# Reshaping a minibinder against an EAL domain protein

A tryptophan on one of the target's helices is the landmark of this binding site. The helix presents a largely hydrophobic face, and beside it a strand offers backbone hydrogen bonds. The target is an EAL domain-containing protein from Enterobacteriaceae, and its partner is a 69-residue minibinder.

Target sequence, possibly a single domain: EFGLSSRVDQWVIEHTLAFMDTHRRALPGLRLAINLSPVTLSRSQFPQEVEALLQTYNIEPWQIIFELTENYALSNPELVCQTLEHLRALGCRVAIDDFATGYASYARLKT

Starting binder: MELIFKFPNFSLIFDDSDEEEAERVIKLVKDFLKSFASKAKDVGDDLKEAFKKAKSDADNGFHYFYIPD

In silico complex, binder last:
Amino acid sequence: EFGLSSRVDQWVIEHTLAFMDTHRRALPGLRLAINLSPVTLSRSQFPQEVEALLQTYNIEPWQIIFELTENYALSNPELVCQTLEHLRALGCRVAIDDFATGYASYARLKT
Amino acid sequence: MELIFKFPNFSLIFDDSDEEEAERVIKLVKDFLKSFASKAKDVGDDLKEAFKKAKSDADNGFHYFYIPD
């Protein structure tokens, strides 16, 4: 159960970043916003994996927005906070929202 | 003009200001989605079950994501 959600997140991130890199000239502002599962947020190696993907693909960190609902953040707040801080330090954007729909949340988030 | 392609656990967002560019972006993203669904079929039942779970967790329906049989 827990491993399946993390595999989906990893698969989505990797394949979407490859797509964004391949088409970076045709789509020069394309952004990925992904709602991370609690399993992914709990993996201590996740930020390093994101860093490696950013080094592999020629995309800018600001093109990635990591989103989660507030209830996920409360489940293990110290580890989640450390993970989110690391992702922000890489230059990625982070959003926490109880009312997130994909469209409304992304239009509202400016960093 | 913003184009948002929403899926159960992620979205692709393109901030483009004219309609001619929007048509090209939509075509490229749709081609990616077809490739995405094909790659999901190749990975098999594990990815298919993960998409079903991600959909349940997100409480949103699929709008632009195609899951192969």
């Amino acid at each position: 159960e827990f491993g399946l959600s993390s595999r989906v997140d990893q698969w989505v991130i990797e394949h979407t970043l490859a797509f964004m890199d391949t088409h970076r000239r045709a789509l020069p502002g394309l952004r990925l916003a992904i709602n991370l599962s609690p399993v992914t947020l709990s993996r201590s190696q996740f930020p390093q994996e994101v860093e490696a993907l950013l080094q592999t693909y020629n995309i800018e960190p600001w093109q990635i927005i990591f989103e989660l609902t507030e209830n996920y953040a409360l489940s293990n707040p110290e580890l989640v906070c450390q993970t989110l801080e690391h992702l922000r330090a890489l230059g990625c954007r982070v959003a926490i929202d109880d009312f997130a729909t994909g469209y409304a949340s992304y239009a509202r988030l400016k960093t | 003009m913003e184009l948002i392609f929403k899926f159960p656990n992620f979205s692709l967002i393109f901030d483009d200001s004219d309609e001619e560019e929007a048509e090209r972006v939509i075509k490229l993203v749709k081609d990616f989605l077809k490739s995405f669904a094909s790659k999901a079929k190749d990975v098999g039942d594990d990815l298919k079950e993960a998409f079903k779970k991600a959909k349940s967790d997100a409480d949103n329906g699929f709008h632009y994501f195609y899951i192969p049989d």

All structures and outcomes here are computed predictions, untested by experiment.

At the start, the binder's second strand pairs with target Arg31, Ala33 and Asn35, while its helices cover target Val8, Trp11, His15, Phe19 and Leu27. Each variant is built on, and compared with, the best design so far, called the baseline. Changes always refer to binder residues.

## 1. Asn9Trp

The predicted interface after Asn9Trp is plausibly as stable as before. This loop position keeps its backbone hydrogen bond to target Asn35, and the indole reaches target Leu4 and Val12. Neighbouring contacts rearrange, with no evident net benefit, so the baseline stays.

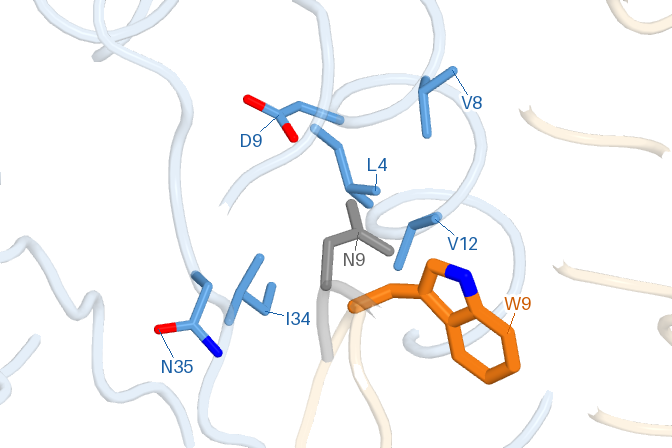
Asn9Trp, with the old side chain gray, the new one orange, and target residues including Leu4, Val12 and Asn35 blue. These views use one predicted model apiece and draw its polar contacts as dashes; a bond that most other predictions lack is treated as absent in the text.

## 2. Ile4Trp + Ile13His + Phe32Ser

The Ile4Trp + Ile13His + Phe32Ser variant is expected to lose affinity, and it cannot be placed reliably on the target. Ile4 has no stable partner in the baseline, but Ile13 lies against target Arg31 and Tyr106, and Phe32 against target His15 and Phe19. Losing hydrophobic surface may matter, though no single change can be blamed. All are dropped.

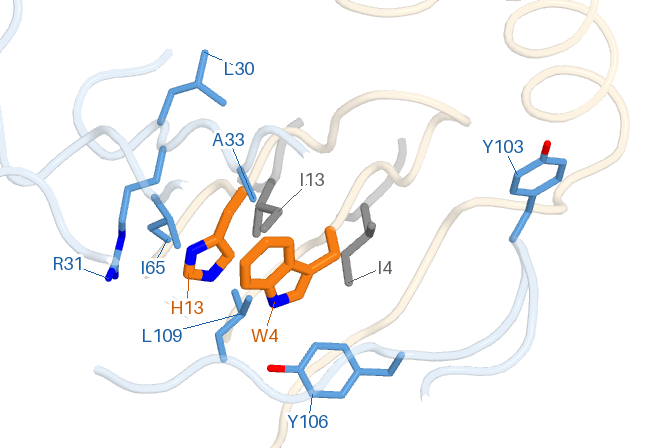
Ile13His and Ile4Trp, with target Arg31, Tyr103 and Tyr106.

## 3. Leu12Met + Phe14Tyr + Phe51Tyr

Leu12Met + Phe14Tyr + Phe51Tyr seems to enhance predicted affinity. On the pairing strand, Leu12 meets only target Leu32, whereas the longer, flexible methionine also reaches Thr16, Phe19 and Leu30. Tyr14 stays on the target loop but loses Gly29. In the second helix, Tyr51 leaves target Val8 and just grazes Val12. Methionine is a plausible contributor, but its effect is not isolated. Together these changes form the new baseline.

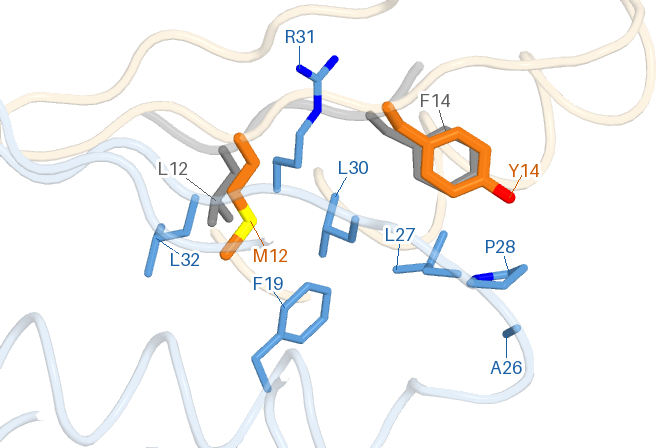
Phe14Tyr and Leu12Met, with target Phe19, Leu27, Pro28, Leu30 and Leu32.

## 4. Phe32Ser + His63Thr

With Phe32Ser + His63Thr, the binder is predicted to grip the target less well. In the first helix, serine retains target Phe19 but loses Thr16. In a loop, threonine gives up the hydrogen bonds of His63 to target Arg108 and Leu109. Either loss could be responsible, and neither change is kept.

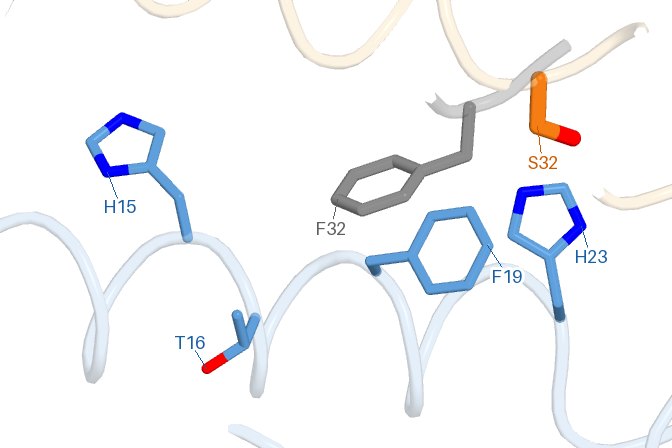
Phe32Ser, with target His15, Thr16 and Phe19.

## 5. Val43Leu

After Val43Leu, the modelled interface looks about equally stable. Both side chains rest on target Trp11 from the first helix. The binder shifts, perhaps accommodating the larger leucine, and trades contacts elsewhere. Valine stays.

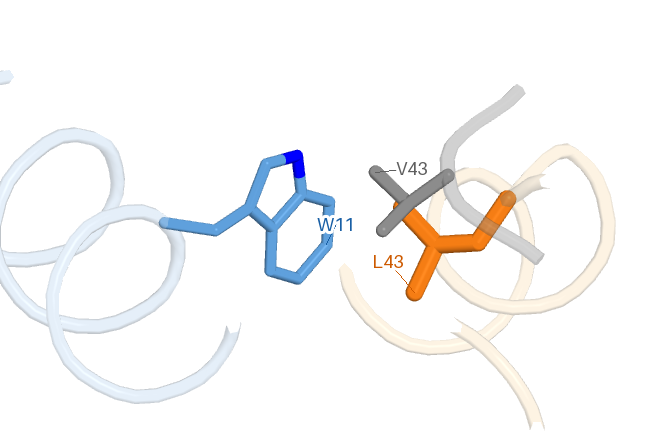
Val43Leu, with target Trp11.

## 6. Ile4Glu

The Ile4Glu variant is expected to keep the baseline's affinity. This first-strand position exchanges hydrophobic contact with target Tyr106 for a salt bridge to target Arg108. Charges must shed water to pair, which may help explain the even trade. The change is not retained.

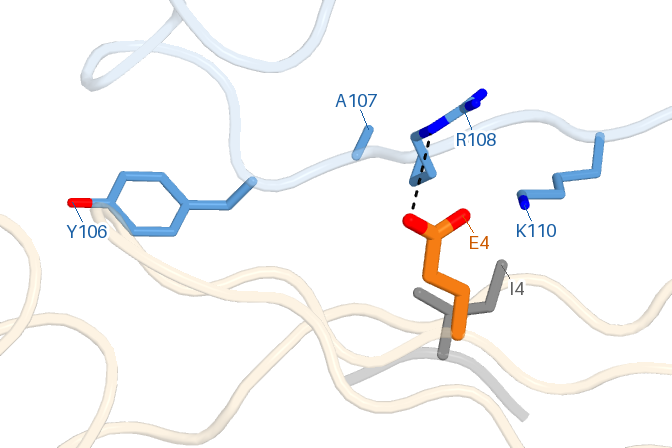
Ile4Glu, with target Tyr106 and Arg108.

## 7. Tyr14Ile + Phe36Met + His63Ile

Tyr14Ile + Phe36Met + His63Ile seems to diminish computed affinity. Tyr14 spans target Leu27, Pro28 and Leu30, while isoleucine reaches only Leu30. Position 36 loses target Val12, position 63 loses its hydrogen bonds to the target, and the binder shifts. These effects cannot be separated, and the baseline stands.

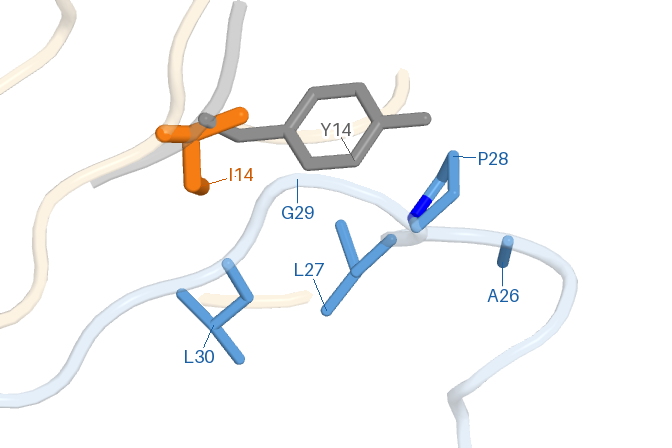
Tyr14Ile, with target Leu27, Pro28 and Leu30.

## 8. Phe10Leu

With Phe10Leu, the binder's predicted grip weakens. From the pairing strand, phenylalanine bridges Val12 and Thr16 on the target helix and Leu32 on the target strand. Leucine loses Thr16, suggesting that it fills this space less completely. Phenylalanine stays.

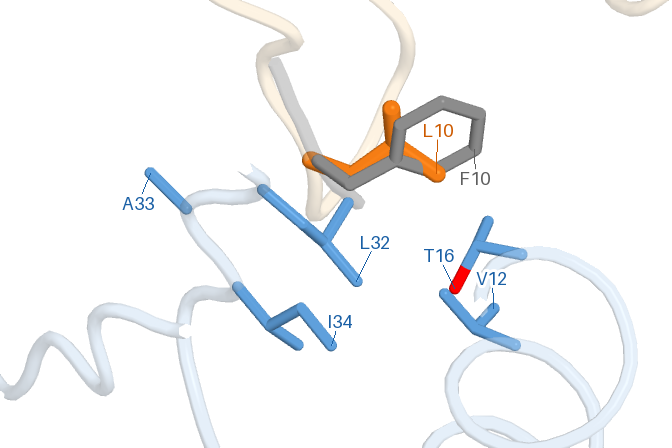
Phe10Leu, with target Val12, Thr16 and Leu32.

## 9. Asn9Lys + Ala58Leu

The modelled interface after Asn9Lys + Ala58Leu is plausibly more stable. Lysine keeps the contacts with target Val12 and Asn35, and adds contact with Val8, a salt bridge to Asp9 and another hydrogen bond to the Asn35 backbone. Its hydrocarbon stem and charged tip appear to suit this mixed surface, whereas tryptophan supplies no charge. Position 58, in the second helix, has no lasting target contact before or after, but could contribute indirectly. Both changes are carried forward.

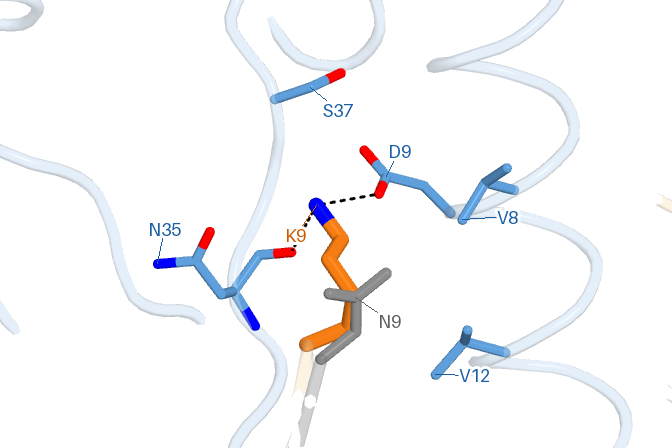
Asn9Lys, with target Val8, Asp9, Val12 and Asn35.

## 10. Phe32Leu

The Phe32Leu variant is expected to gain affinity. Leucine keeps target Phe19 and loses Thr16, just as serine does, so the contacts alone do not explain the gain. A compact hydrophobic side chain may simply fit better here. Leucine enters the baseline.

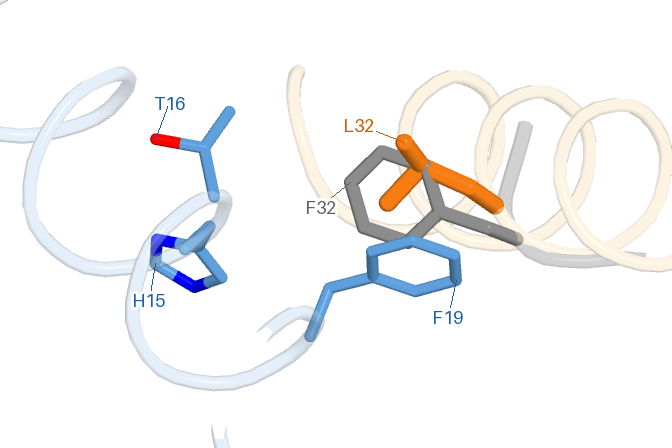
Phe32Leu, with target His15, Thr16 and Phe19.

## 11. Ser11Gln + Phe65Glu

Ser11Gln + Phe65Glu seems to leave predicted affinity intact. Glutamine preserves the backbone pairing with target Ala33 and reaches target Phe99. Position 65, on the third strand, newly brushes target Arg108 and Leu109. The binder shifts and adds contacts without clear benefit, so neither change is kept.

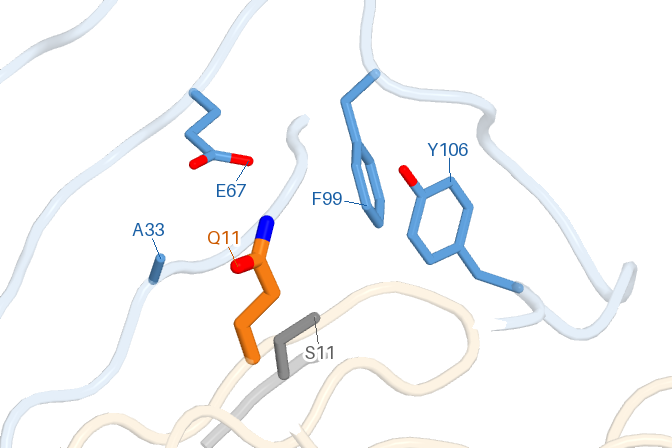
Ser11Gln, with target Ala33 and Phe99.

## 12. Ala40Tyr

With Ala40Tyr, the binder is predicted to hold the target less firmly. Alanine in the first helix sits against target Trp11, while tyrosine finds no stable partner. Its ring is probably too bulky for that close approach. Alanine stays.

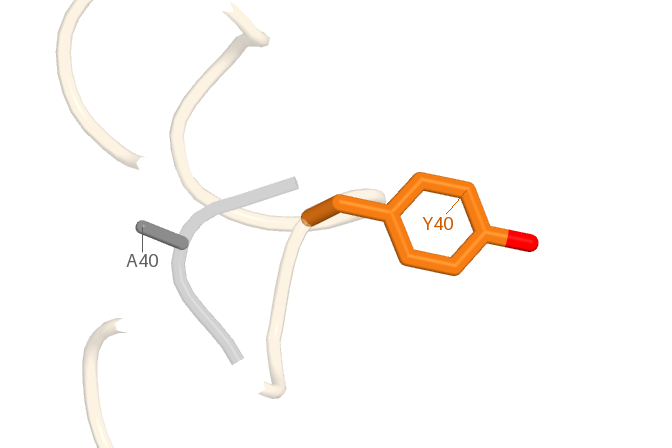
Ala40Tyr, with the old binder laid onto the new pose and no target residue close enough to draw.

## 13. Val29Met

Val29Met plausibly stabilizes the predicted interface. Valine in the first helix makes no sustained target contact, but methionine reaches target Phe19. Its length and polarizable sulfur, a good partner for aromatic rings, likely account for the gain. This variant becomes the baseline.

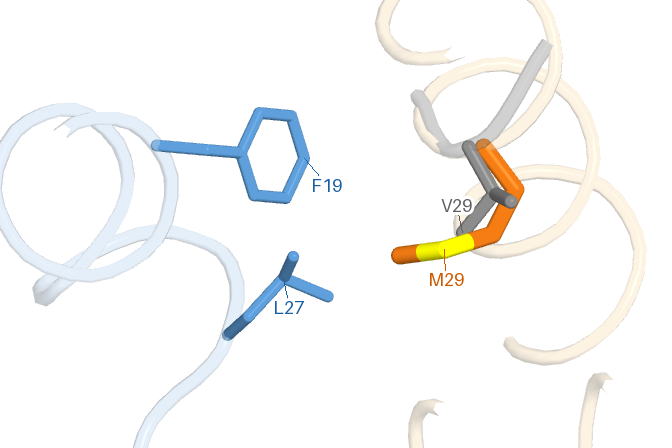
Val29Met, with target Phe19 and Leu27.

## 14. Phe10Glu

The Phe10Glu variant is expected to lose a great deal of affinity, and no reliable bound arrangement emerges. A carboxylate replaces the ring among target Val12, Thr16 and Leu32, where burying a charge is probably very costly. The change is discarded.

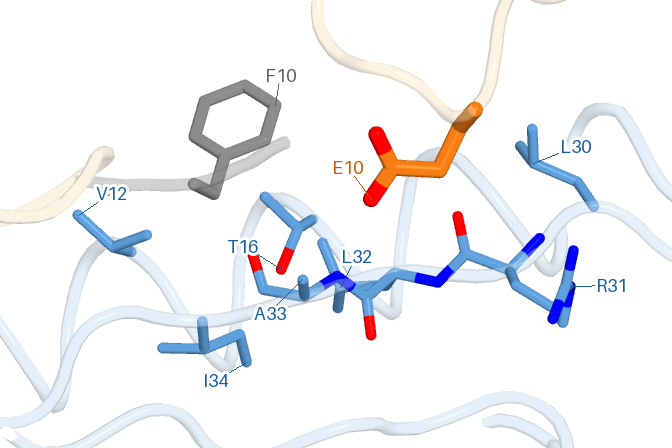
Phe10Glu laid onto the earlier design's pose, with target Val12, Thr16 and Leu32.

## 15. Ile13Pro

Ile13Pro seems to diminish predicted affinity sharply, leaving the binder's placement uncertain. Isoleucine leans on target Arg31 and pairs with its backbone. Proline lacks an amide hydrogen and distorts strands, so it likely disrupts this pairing. Isoleucine stays.

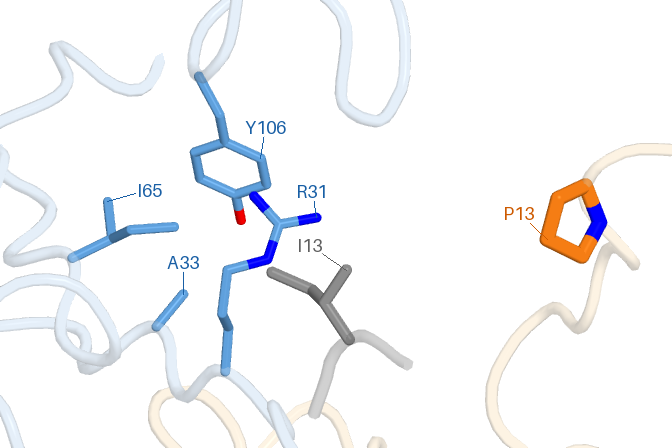
Ile13Pro laid onto the earlier design's pose, with target Arg31 and Ala33.

## 16. Phe36Leu

With Phe36Leu, the modelled grip is about the same. This first-helix position loses target Thr16 but still covers Trp11 and His15, suggesting that an aromatic ring is optional. The baseline keeps phenylalanine.

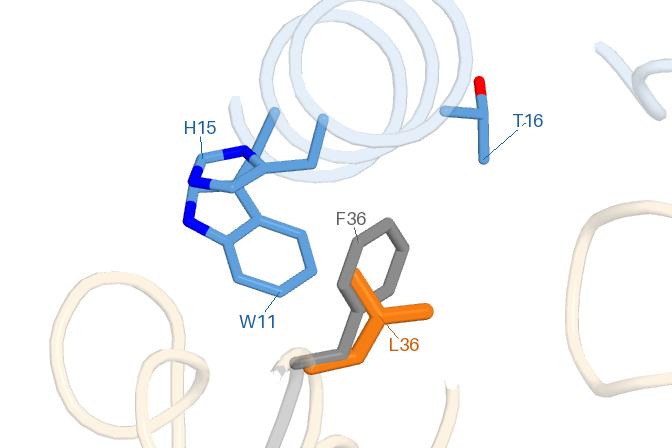
Phe36Leu, with target Trp11, His15 and Thr16.

## 17. Ile26Asp

The computed interface after Ile26Asp is plausibly as stable as before. Neither residue engages the target from this first-helix position, which may be why a charge is tolerated. The change is not carried forward.

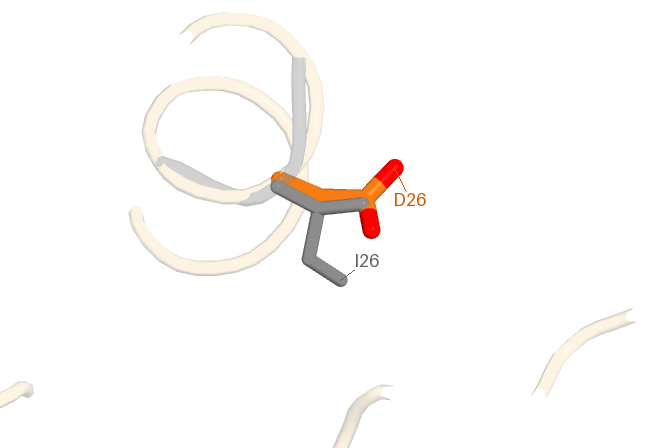
Ile26Asp, with no target residue close enough to draw.

## 18. Ser17Asp

The Ser17Asp variant is expected to roughly match the baseline's affinity. This loop position has no regular target partner in either form. Nearby, binder Asp15 loses its salt bridge to target Arg31 at little apparent cost. Serine stays.

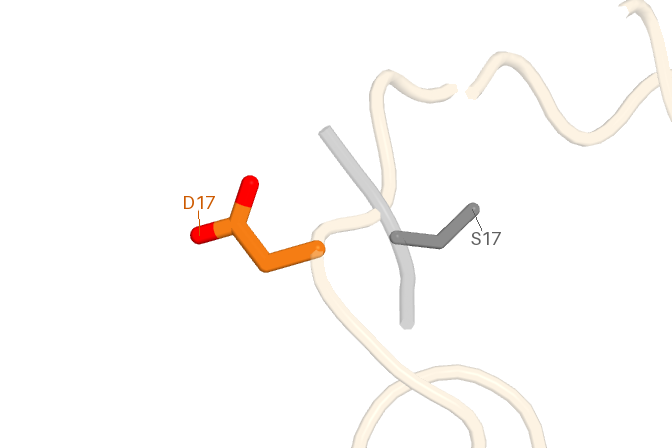
Ser17Asp, with the old binder laid onto the new pose and no target residue near enough to show.

## What this target wants from a binder

The best design is variant 13, predicted to be far better than the start, with a confidently modelled interface. It carries Asn9Lys + Leu12Met + Phe14Tyr + Val29Met + Phe32Leu + Phe51Tyr + Ala58Leu.

Final binder: MELIFKFPKFSMIYDDSDEEEAERVIKLMKDLLKSFASKAKDVGDDLKEAYKKAKSDLDNGFHYFYIPD

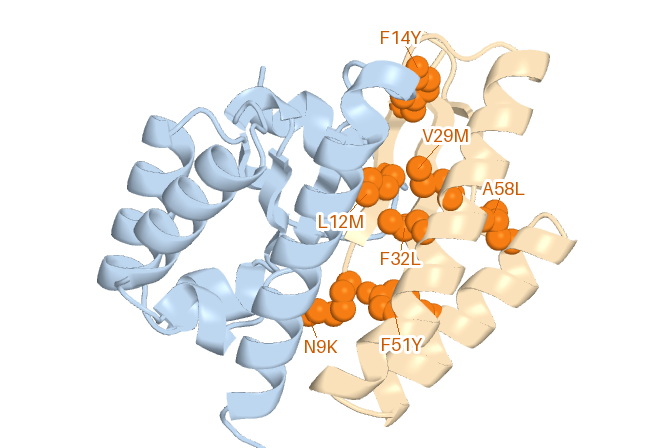
The final complex, with the target pale blue, the binder pale orange, and side chains that differ from the start as orange spheres.

The predictions favor an intact binder strand paired with target Arg31, Ala33 and Asn35. Along it, they favor a large hydrophobic ring at position 10, where phenylalanine outperforms leucine and, by far, glutamate. The favored design also has a flexible Met12 between the target's helix and strand, an aromatic Tyr14 on its loop, and a positive Lys9 beside target Asp9, although each arrives alongside other changes.

On the binder's first helix, the predictions favor nonaromatic hydrophobic side chains, Met29 and Leu32, against target Phe19. Around target Trp11, they favor a small alanine at position 40, and accept phenylalanine or leucine at 36 and valine or leucine at 43.

They argue against a negative charge at position 10, proline at 13 and bulk at 40. Serine at 32 and replacements of His63 also merit caution, though they appear only in combinations. Extra contacts at the margins, as from Glu4 or Gln11, do not necessarily raise predicted affinity.